The target is an antitoxin SocA-like Panacea domain-containing protein from Eubacteriales.

Target sequence: MDIWTVADWFLKREAMDHSKLEGMVYLSYAWFYALHHQALFETPGFEALPTYIAEPRLFEKYKASGHKKLMFQGDVNVGKEMDAFLESVYRIYAPADGEALSSYLRQSAPYQKARARQGDFRIALKDMQAYYERQVQSDD

Starting antibody Fv, heavy chain (HC) and light chain (LC), each numbered sequentially: VH: EVQLQQSGAELVKAGASVKLSCPASGLTFTYFLMHWVKQRPEQGLEWIGRILPVRGSRKFDPKFQGKATITADTSSNTAYLQLSSLTSEDTAVYYCARSGVTTLEYWGQGTTLTVSS VL: DIQMTQSSSSFSVSLGDRVTITCKATEDLENFLAWYQQKPGSAPRLLISGAEFLATGVPSRFSGSGSGKDYTLSITSLQTEDVATYYCQQNADATLTFGGGTKLEIK

All structures and binding effects described here are computed, and none has been measured.

## Round 1: HC 57 and LC 49

HC S57->E with LC S49->D is predicted to be severely damaging. HC S57, in CDR-H2, hydrogen-bonds to target S138, while framework residue LC S49 grazes target I92. The mutant cannot be placed reliably on the target, so its contacts are unknown. Possibly one acid is repelled by the target's acidic tail and the other sits poorly beside a hydrophobic side chain.

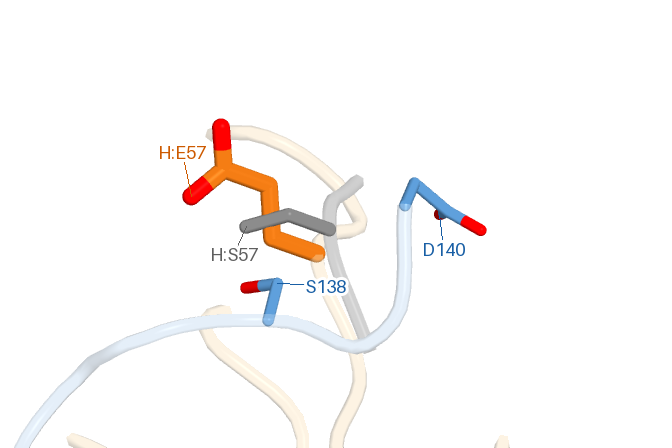
HC S57->E near target S138 and D140, with the old side chain gray, the new one orange and target residues blue. Dashes in these pictures mark polar contacts in a single prediction; only those that persist from model to model count as bonds in the text.

## Round 2: HC 33 and 52

With HC L33->Y and HC L52->F, the model finds the Fv far less likely to bind. HC L33 in CDR-H1 rests against target L35, and HC L52 in CDR-H2 brushes target L35 and H36. Again no dependable pose emerges. Two added rings may crowd this patch, though neither can be blamed individually.

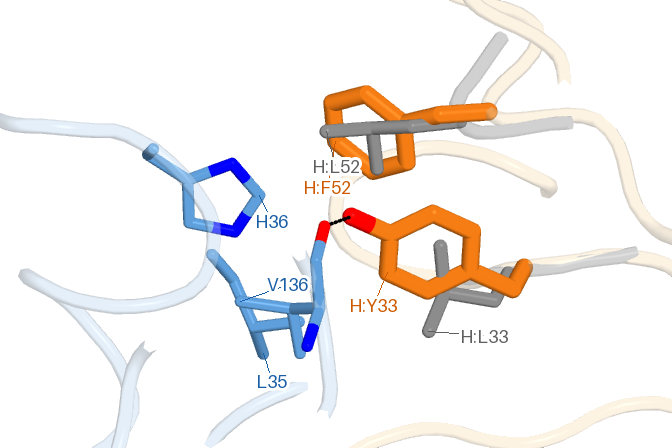
HC L33->Y and HC L52->F beside target L35, H36 and V136.

## Round 3: HC 101 and 102

Predicted affinity rises with HC V101->F and HC T102->G in CDR-H3. The valine touches target W31 and I92; phenylalanine keeps these and reaches target V89 and Y93. Glycine gives up the threonine's contact with target W31, while HC T103 and LC S49 settle against target I92. The ring plausibly fills a hydrophobic hollow as glycine makes room, but their contributions are not separated. This pair becomes the incumbent.

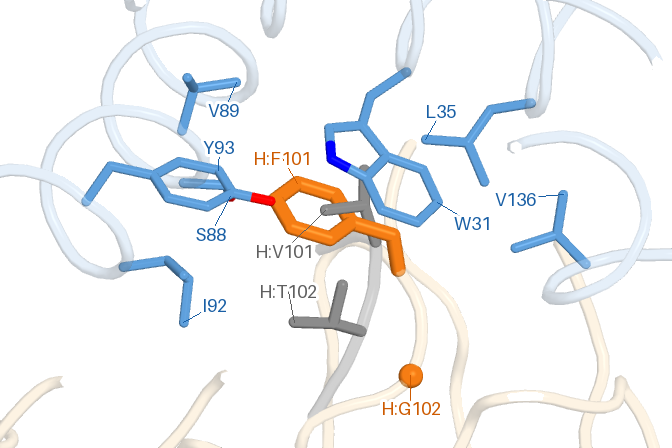
HC V101->F and HC T102->G among target W31, V89, I92 and Y93.

## Round 4: HC 100 and LC 53

HC G100->P together with LC F53->M is predicted to be tolerated, with no clear gain. In CDR-H3, proline meets target S88 and I92, where glycine only skims target L35 and S88. In CDR-L2, methionine retains the phenylalanine's contacts with target Y93 and Y104 but loses A96. Gains and losses may cancel, and the incumbent stays.

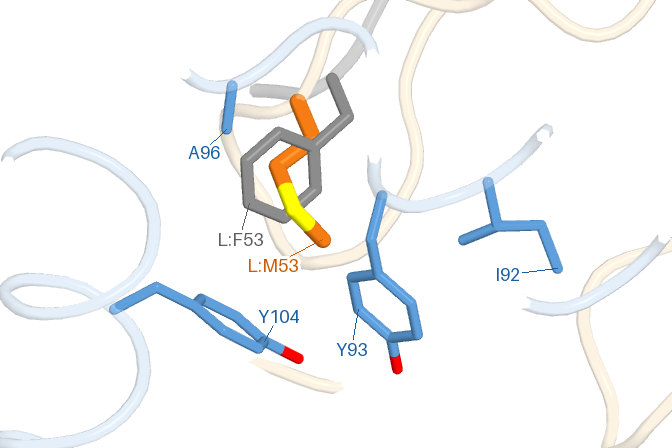
LC F53->M near target I92, Y93, A96 and Y104.

## Round 5: HC 57

HC S57->Y is predicted to diminish binding. Tyrosine lies against target S138 without the serine's hydrogen bond, and HC F101 shifts from target Y93 toward L35 and F85. Together with round 1, this suggests the site suits a small polar side chain.

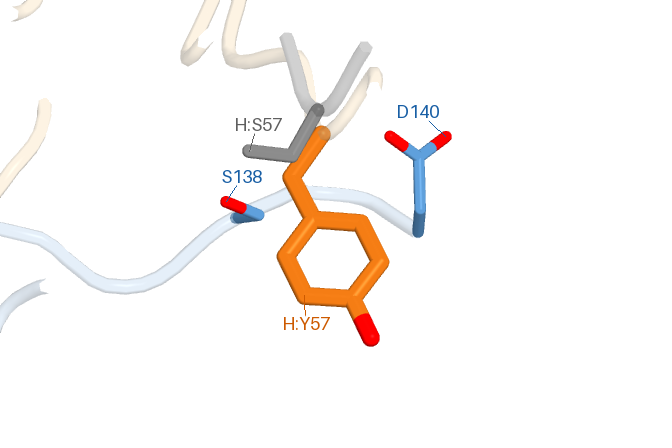
HC S57->Y beside target S138 and D140.

## Round 6: LC 91

LC N91->S leaves predicted affinity essentially unchanged. Both side chains at this CDR-L3 position make only glancing contact with target Q135, so little seems to be at stake. The mutation is not kept.

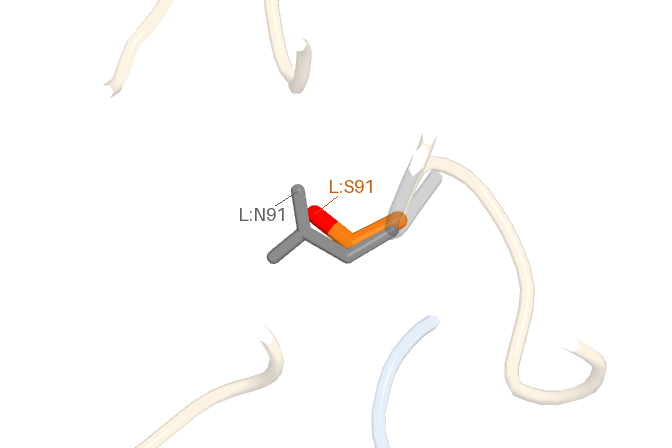
LC N91->S, with no target residue close enough to be drawn.

## Round 7: HC 52 and 59, LC 30 and 94

The combination of HC L52->H, HC K59->Y, LC E30->W and LC A94->W is predicted to bind much worse. The histidine adds hydrogen bonds to target H36 and the L35 backbone, but the tyrosine forfeits the lysine's salt bridge to target D139. LC W30 gains contact with target A109 and bonds to target Y131 through its backbone instead of its side chain. LC W94 loses the alanine's backbone pairing with target R134 and its contact with V136.

HC R50 and HC S57 also release target S138. Disruption of this polar network along the target's tail probably outweighs the new contacts.

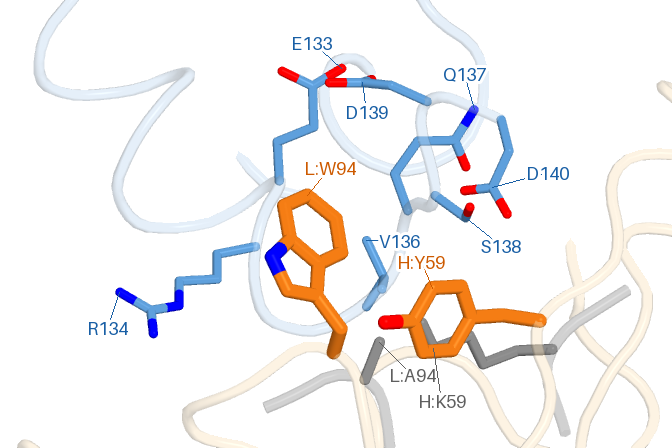
LC A94->W and HC K59->Y along target R134 and V136 through D140.

## Round 8: HC 100

HC G100->A is predicted to be advantageous and joins the incumbent. Like glycine, alanine hardly reaches target L35 and S88, so direct contact does not explain the gain. Elsewhere, HC F32 picks up target F85 and HC R55 hydrogen-bonds to target H37, while HC T103 and LC S49 leave target I92. The methyl group may steady CDR-H3; proline also restricts a backbone, but its effect in round 4 is entangled with a second mutation.

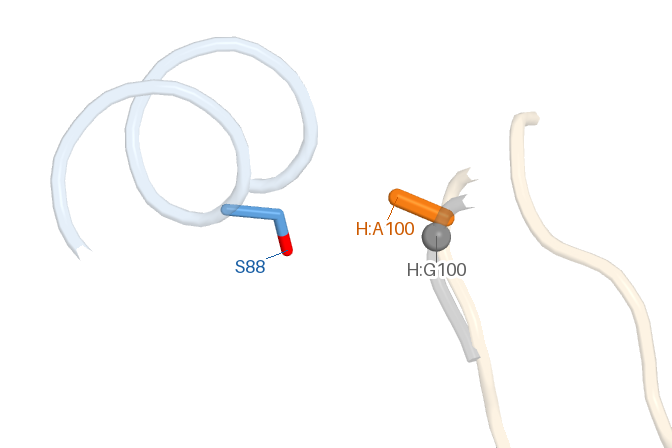
HC G100->A next to target S88.

## Round 9: HC 58

By the model, HC R58->T makes the Fv about as likely to bind as before. Threonine loses the arginine's salt bridge and backbone hydrogen bond to target D140, yet preserves backbone pairing with target D139. A salt bridge at the very end of the target chain may be too exposed to count for much. The incumbent is unchanged.

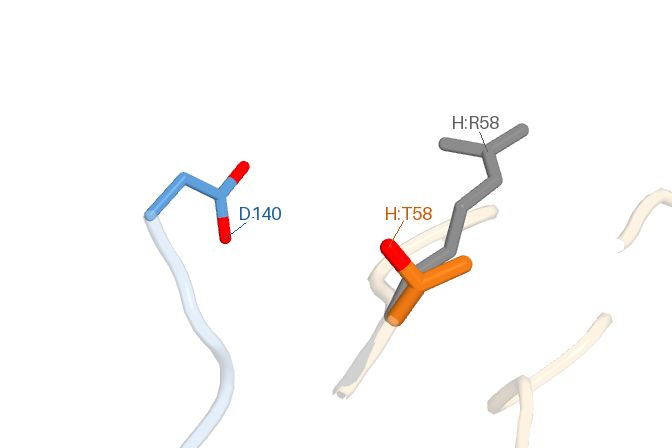
HC R58->T beside target D140.

## Round 10: HC 31, 55 and 105, LC 92

Predicted affinity falls steeply with HC Y31->Q, HC R55->Y, HC E105->S and LC A92->Y. In CDR-H1, the original tyrosine nestles among target F32, H36, E81, M82 and F85; glutamine keeps only H36 and E81, hydrogen-bonding to the latter. HC Y55 bonds to target H36 in place of H37, and HC S105 loses the glutamate's contact with target I92. LC Y92 adds contacts with target R134 and Q135. Lost hydrophobic packing at HC 31 is a plausible cause, though it is not isolated.

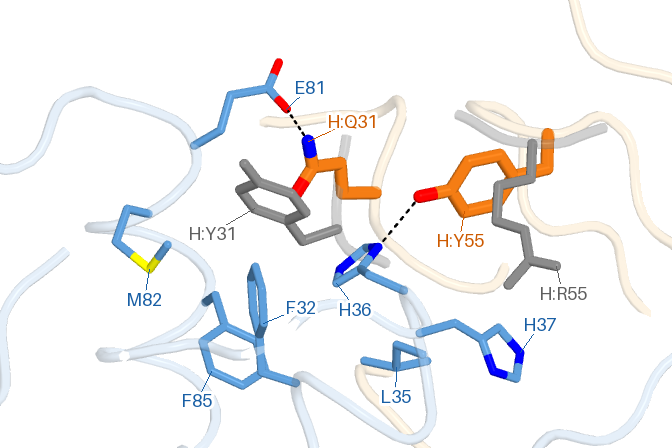
HC Y31->Q and HC R55->Y near target F32, H36, H37, E81, M82 and F85.

## Round 11: HC 58 and 103, LC 31 and 55

Together, HC R58->T, HC T103->V, LC N31->H and LC A55->L are predicted to boost binding. HC T58 again drops target D140. Valine, similar in shape to threonine but nonpolar, restores contact with target I92. In CDR-L1, histidine keeps the asparagine's hydrogen bond to target Q107 and adds packing against target Y104. LC L55 just reaches target R91 and P95, where alanine has no lasting contact.

Since HC R58->T is neutral alone, the gain probably comes from among the other three. All four enter the incumbent.

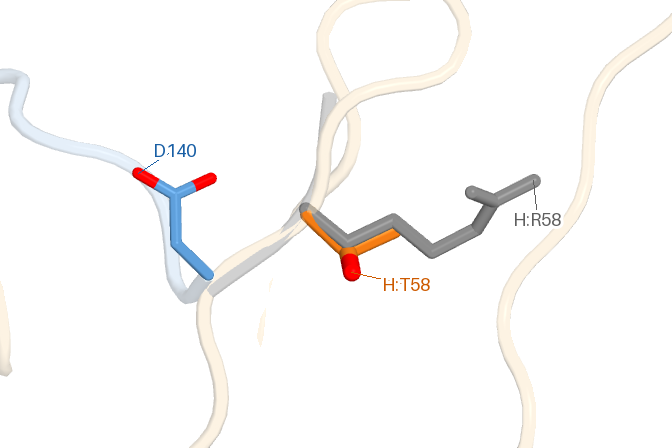
HC R58->T near target D140.

## Round 12: HC 101 and 106, LC 53 and 92

A variant carrying HC F101->L, HC Y106->R, LC F53->Q and LC A92->T is less likely to bind, by the model. Leucine touches the same target residues as phenylalanine. Arginine replaces the tyrosine's packing against target R91 with a like charge, and HC E105 loses its salt bridge to that residue. LC Q53 gives up target A96, while LC T92 adds a backbone hydrogen bond to target Q135. Repulsion and poorer packing may both contribute.

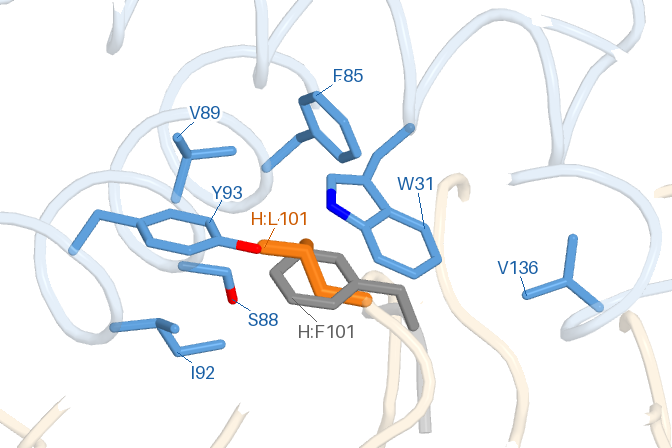
HC F101->L among target W31, V89, I92 and Y93.

## Round 13: HC 28, 30, 31 and 101

HC T28->I, HC T30->E, HC Y31->F and HC F101->P are jointly predicted to be damaging. Isoleucine adds contact with target K80, but glutamate exchanges the threonine's hydrogen bond to target E81 for a like charge. HC F31 no longer reaches target F32, M82 or F85, and proline retains only W31 of the target's hydrophobic hollow. Any of these losses could account for the decline.

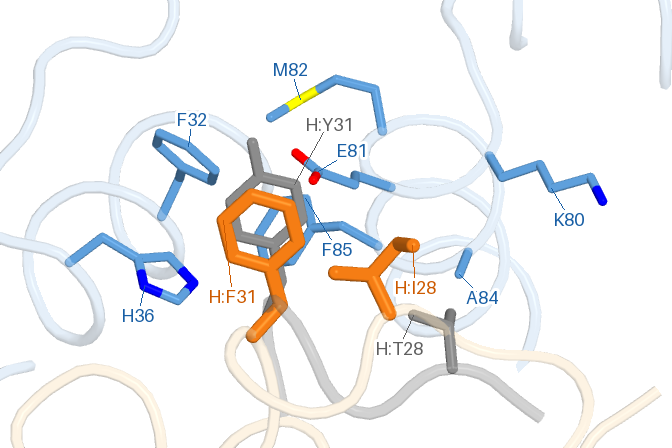
HC Y31->F and HC T28->I near target F32, H36, K80, E81, M82 and F85.

## Round 14: HC 33 and LC 53

With HC L33->F and LC F53->A, the Fv is predicted to bind far worse. HC F33 keeps target L35 and adds V136, but alanine abandons target Y93, A96 and Y104 and merely grazes I92. Stripping the LC ring probably costs substantial packing. The HC ring may hurt too, since round 2 also has an aromatic there.

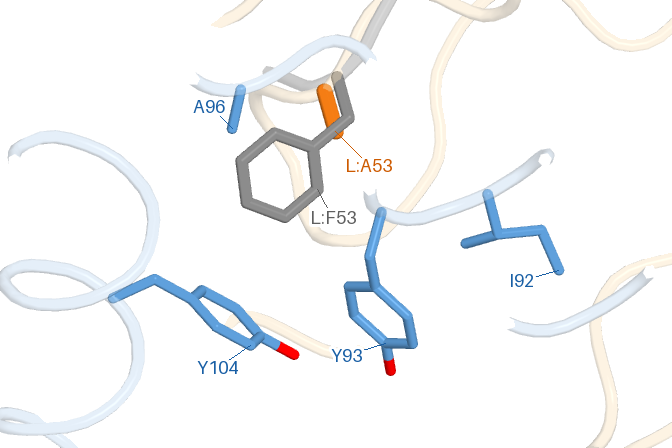
LC F53->A near target I92, Y93, A96 and Y104.

## Round 15: LC 53

LC F53->L lowers predicted affinity. Leucine holds target Y93 and Y104 but misses A96; LC H31 also slips off target Y104, and HC V103 off target I92. Methionine misses A96 too, without a net penalty in round 4, so that contact may not be the whole explanation. A flat ring or a long flexible chain may fit here better than a branched one.

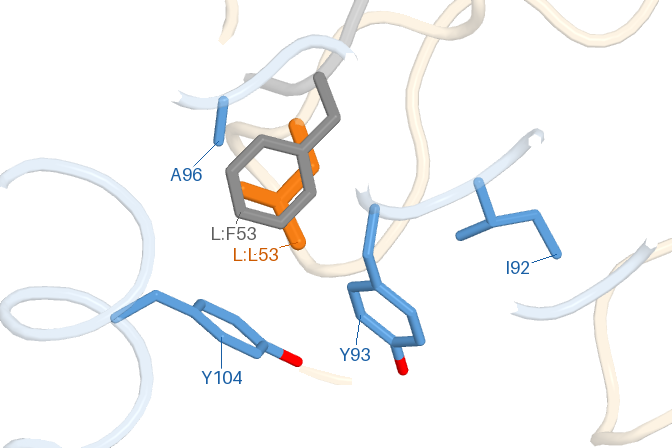
LC F53->L beside target Y93, A96 and Y104.

## Round 16: HC 52

The model expects HC L52->W to diminish binding. Where leucine only brushes target L35 and H36, tryptophan presses against both and extends to target S138 and D139. However, HC R50 loses its hydrogen bonds to target S138 and the V136 backbone, moving into a salt bridge with D139. The bulk appears to disturb a neighbor's polar contacts, consistent with the rings tried here in rounds 2 and 7.

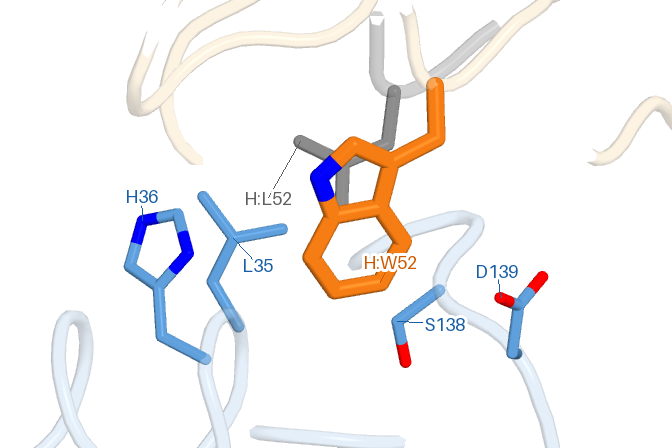
HC L52->W among target L35, H36, S138 and D139.

## Round 17: HC 30 and 58

HC T30->R with HC T58->N is predicted to be tolerated but brings no advantage. Arginine touches target E81 without the threonine's hydrogen bond, and no salt bridge appears despite the opposite charges. Asparagine maintains backbone pairing with target D139, as arginine and threonine do at HC 58. The incumbent stands.

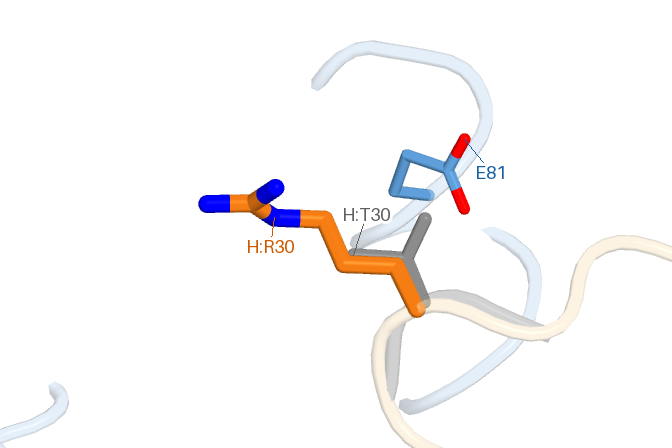
HC T30->R beside target E81.

## Overall result

The best design comes from round 11 and carries HC R58->T, G100->A, V101->F, T102->G and T103->V, plus LC N31->H and A55->L. It is predicted to bind far better than the starting Fv, with a confidently modelled interface.

Final sequence: VH: EVQLQQSGAELVKAGASVKLSCPASGLTFTYFLMHWVKQRPEQGLEWIGRILPVRGSTKFDPKFQGKATITADTSSNTAYLQLSSLTSEDTAVYYCARSAFGVLEYWGQGTTLTVSS VL: DIQMTQSSSSFSVSLGDRVTITCKATEDLEHFLAWYQQKPGSAPRLLISGAEFLLTGVPSRFSGSGSGKDYTLSITSLQTEDVATYYCQQNADATLTFGGGTKLEIK

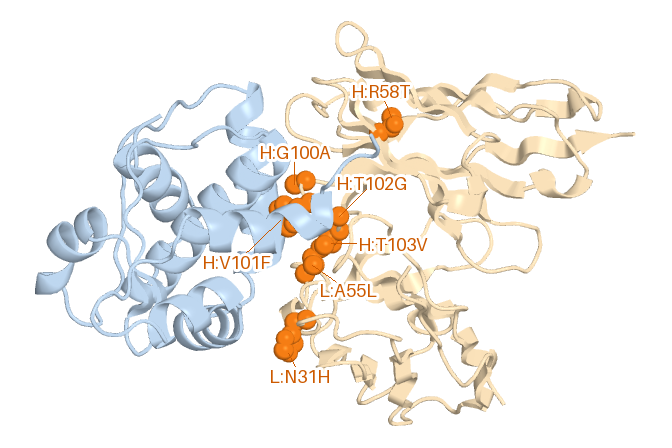
The final complex, with the target pale blue, the binder pale orange and side chains that differ from the start shown as orange spheres.

## What the target wants

The predictions favor hydrophobic packing from CDR-H3 against target W31, V89, I92 and Y93, with phenylalanine at HC 101, small residues on either side and valine at HC 103. Aromatics flank this center: HC Y31 against target F32, M82 and F85, LC F32 against target W31 and Y131, and LC F53 against target Y93, A96 and Y104. LC H31 combines ring packing with a hydrogen bond to target Q107.

Along the target's tail, the model prefers polar contacts: HC R50 and HC S57 to target S138, HC K59 to target D139, and the LC A94 backbone to target R134. HC 58 works through its backbone and accepts several side chains.

The predictions argue against enlarging HC 52 or 57 and against leucine at LC 53. Evidence from combined mutations also discourages rings at HC 33, replacing HC Y31, shrinking HC F101, and placing like charges beside target E81 or R91. Extra contacts tend to bring no predicted benefit when they displace existing hydrogen bonds.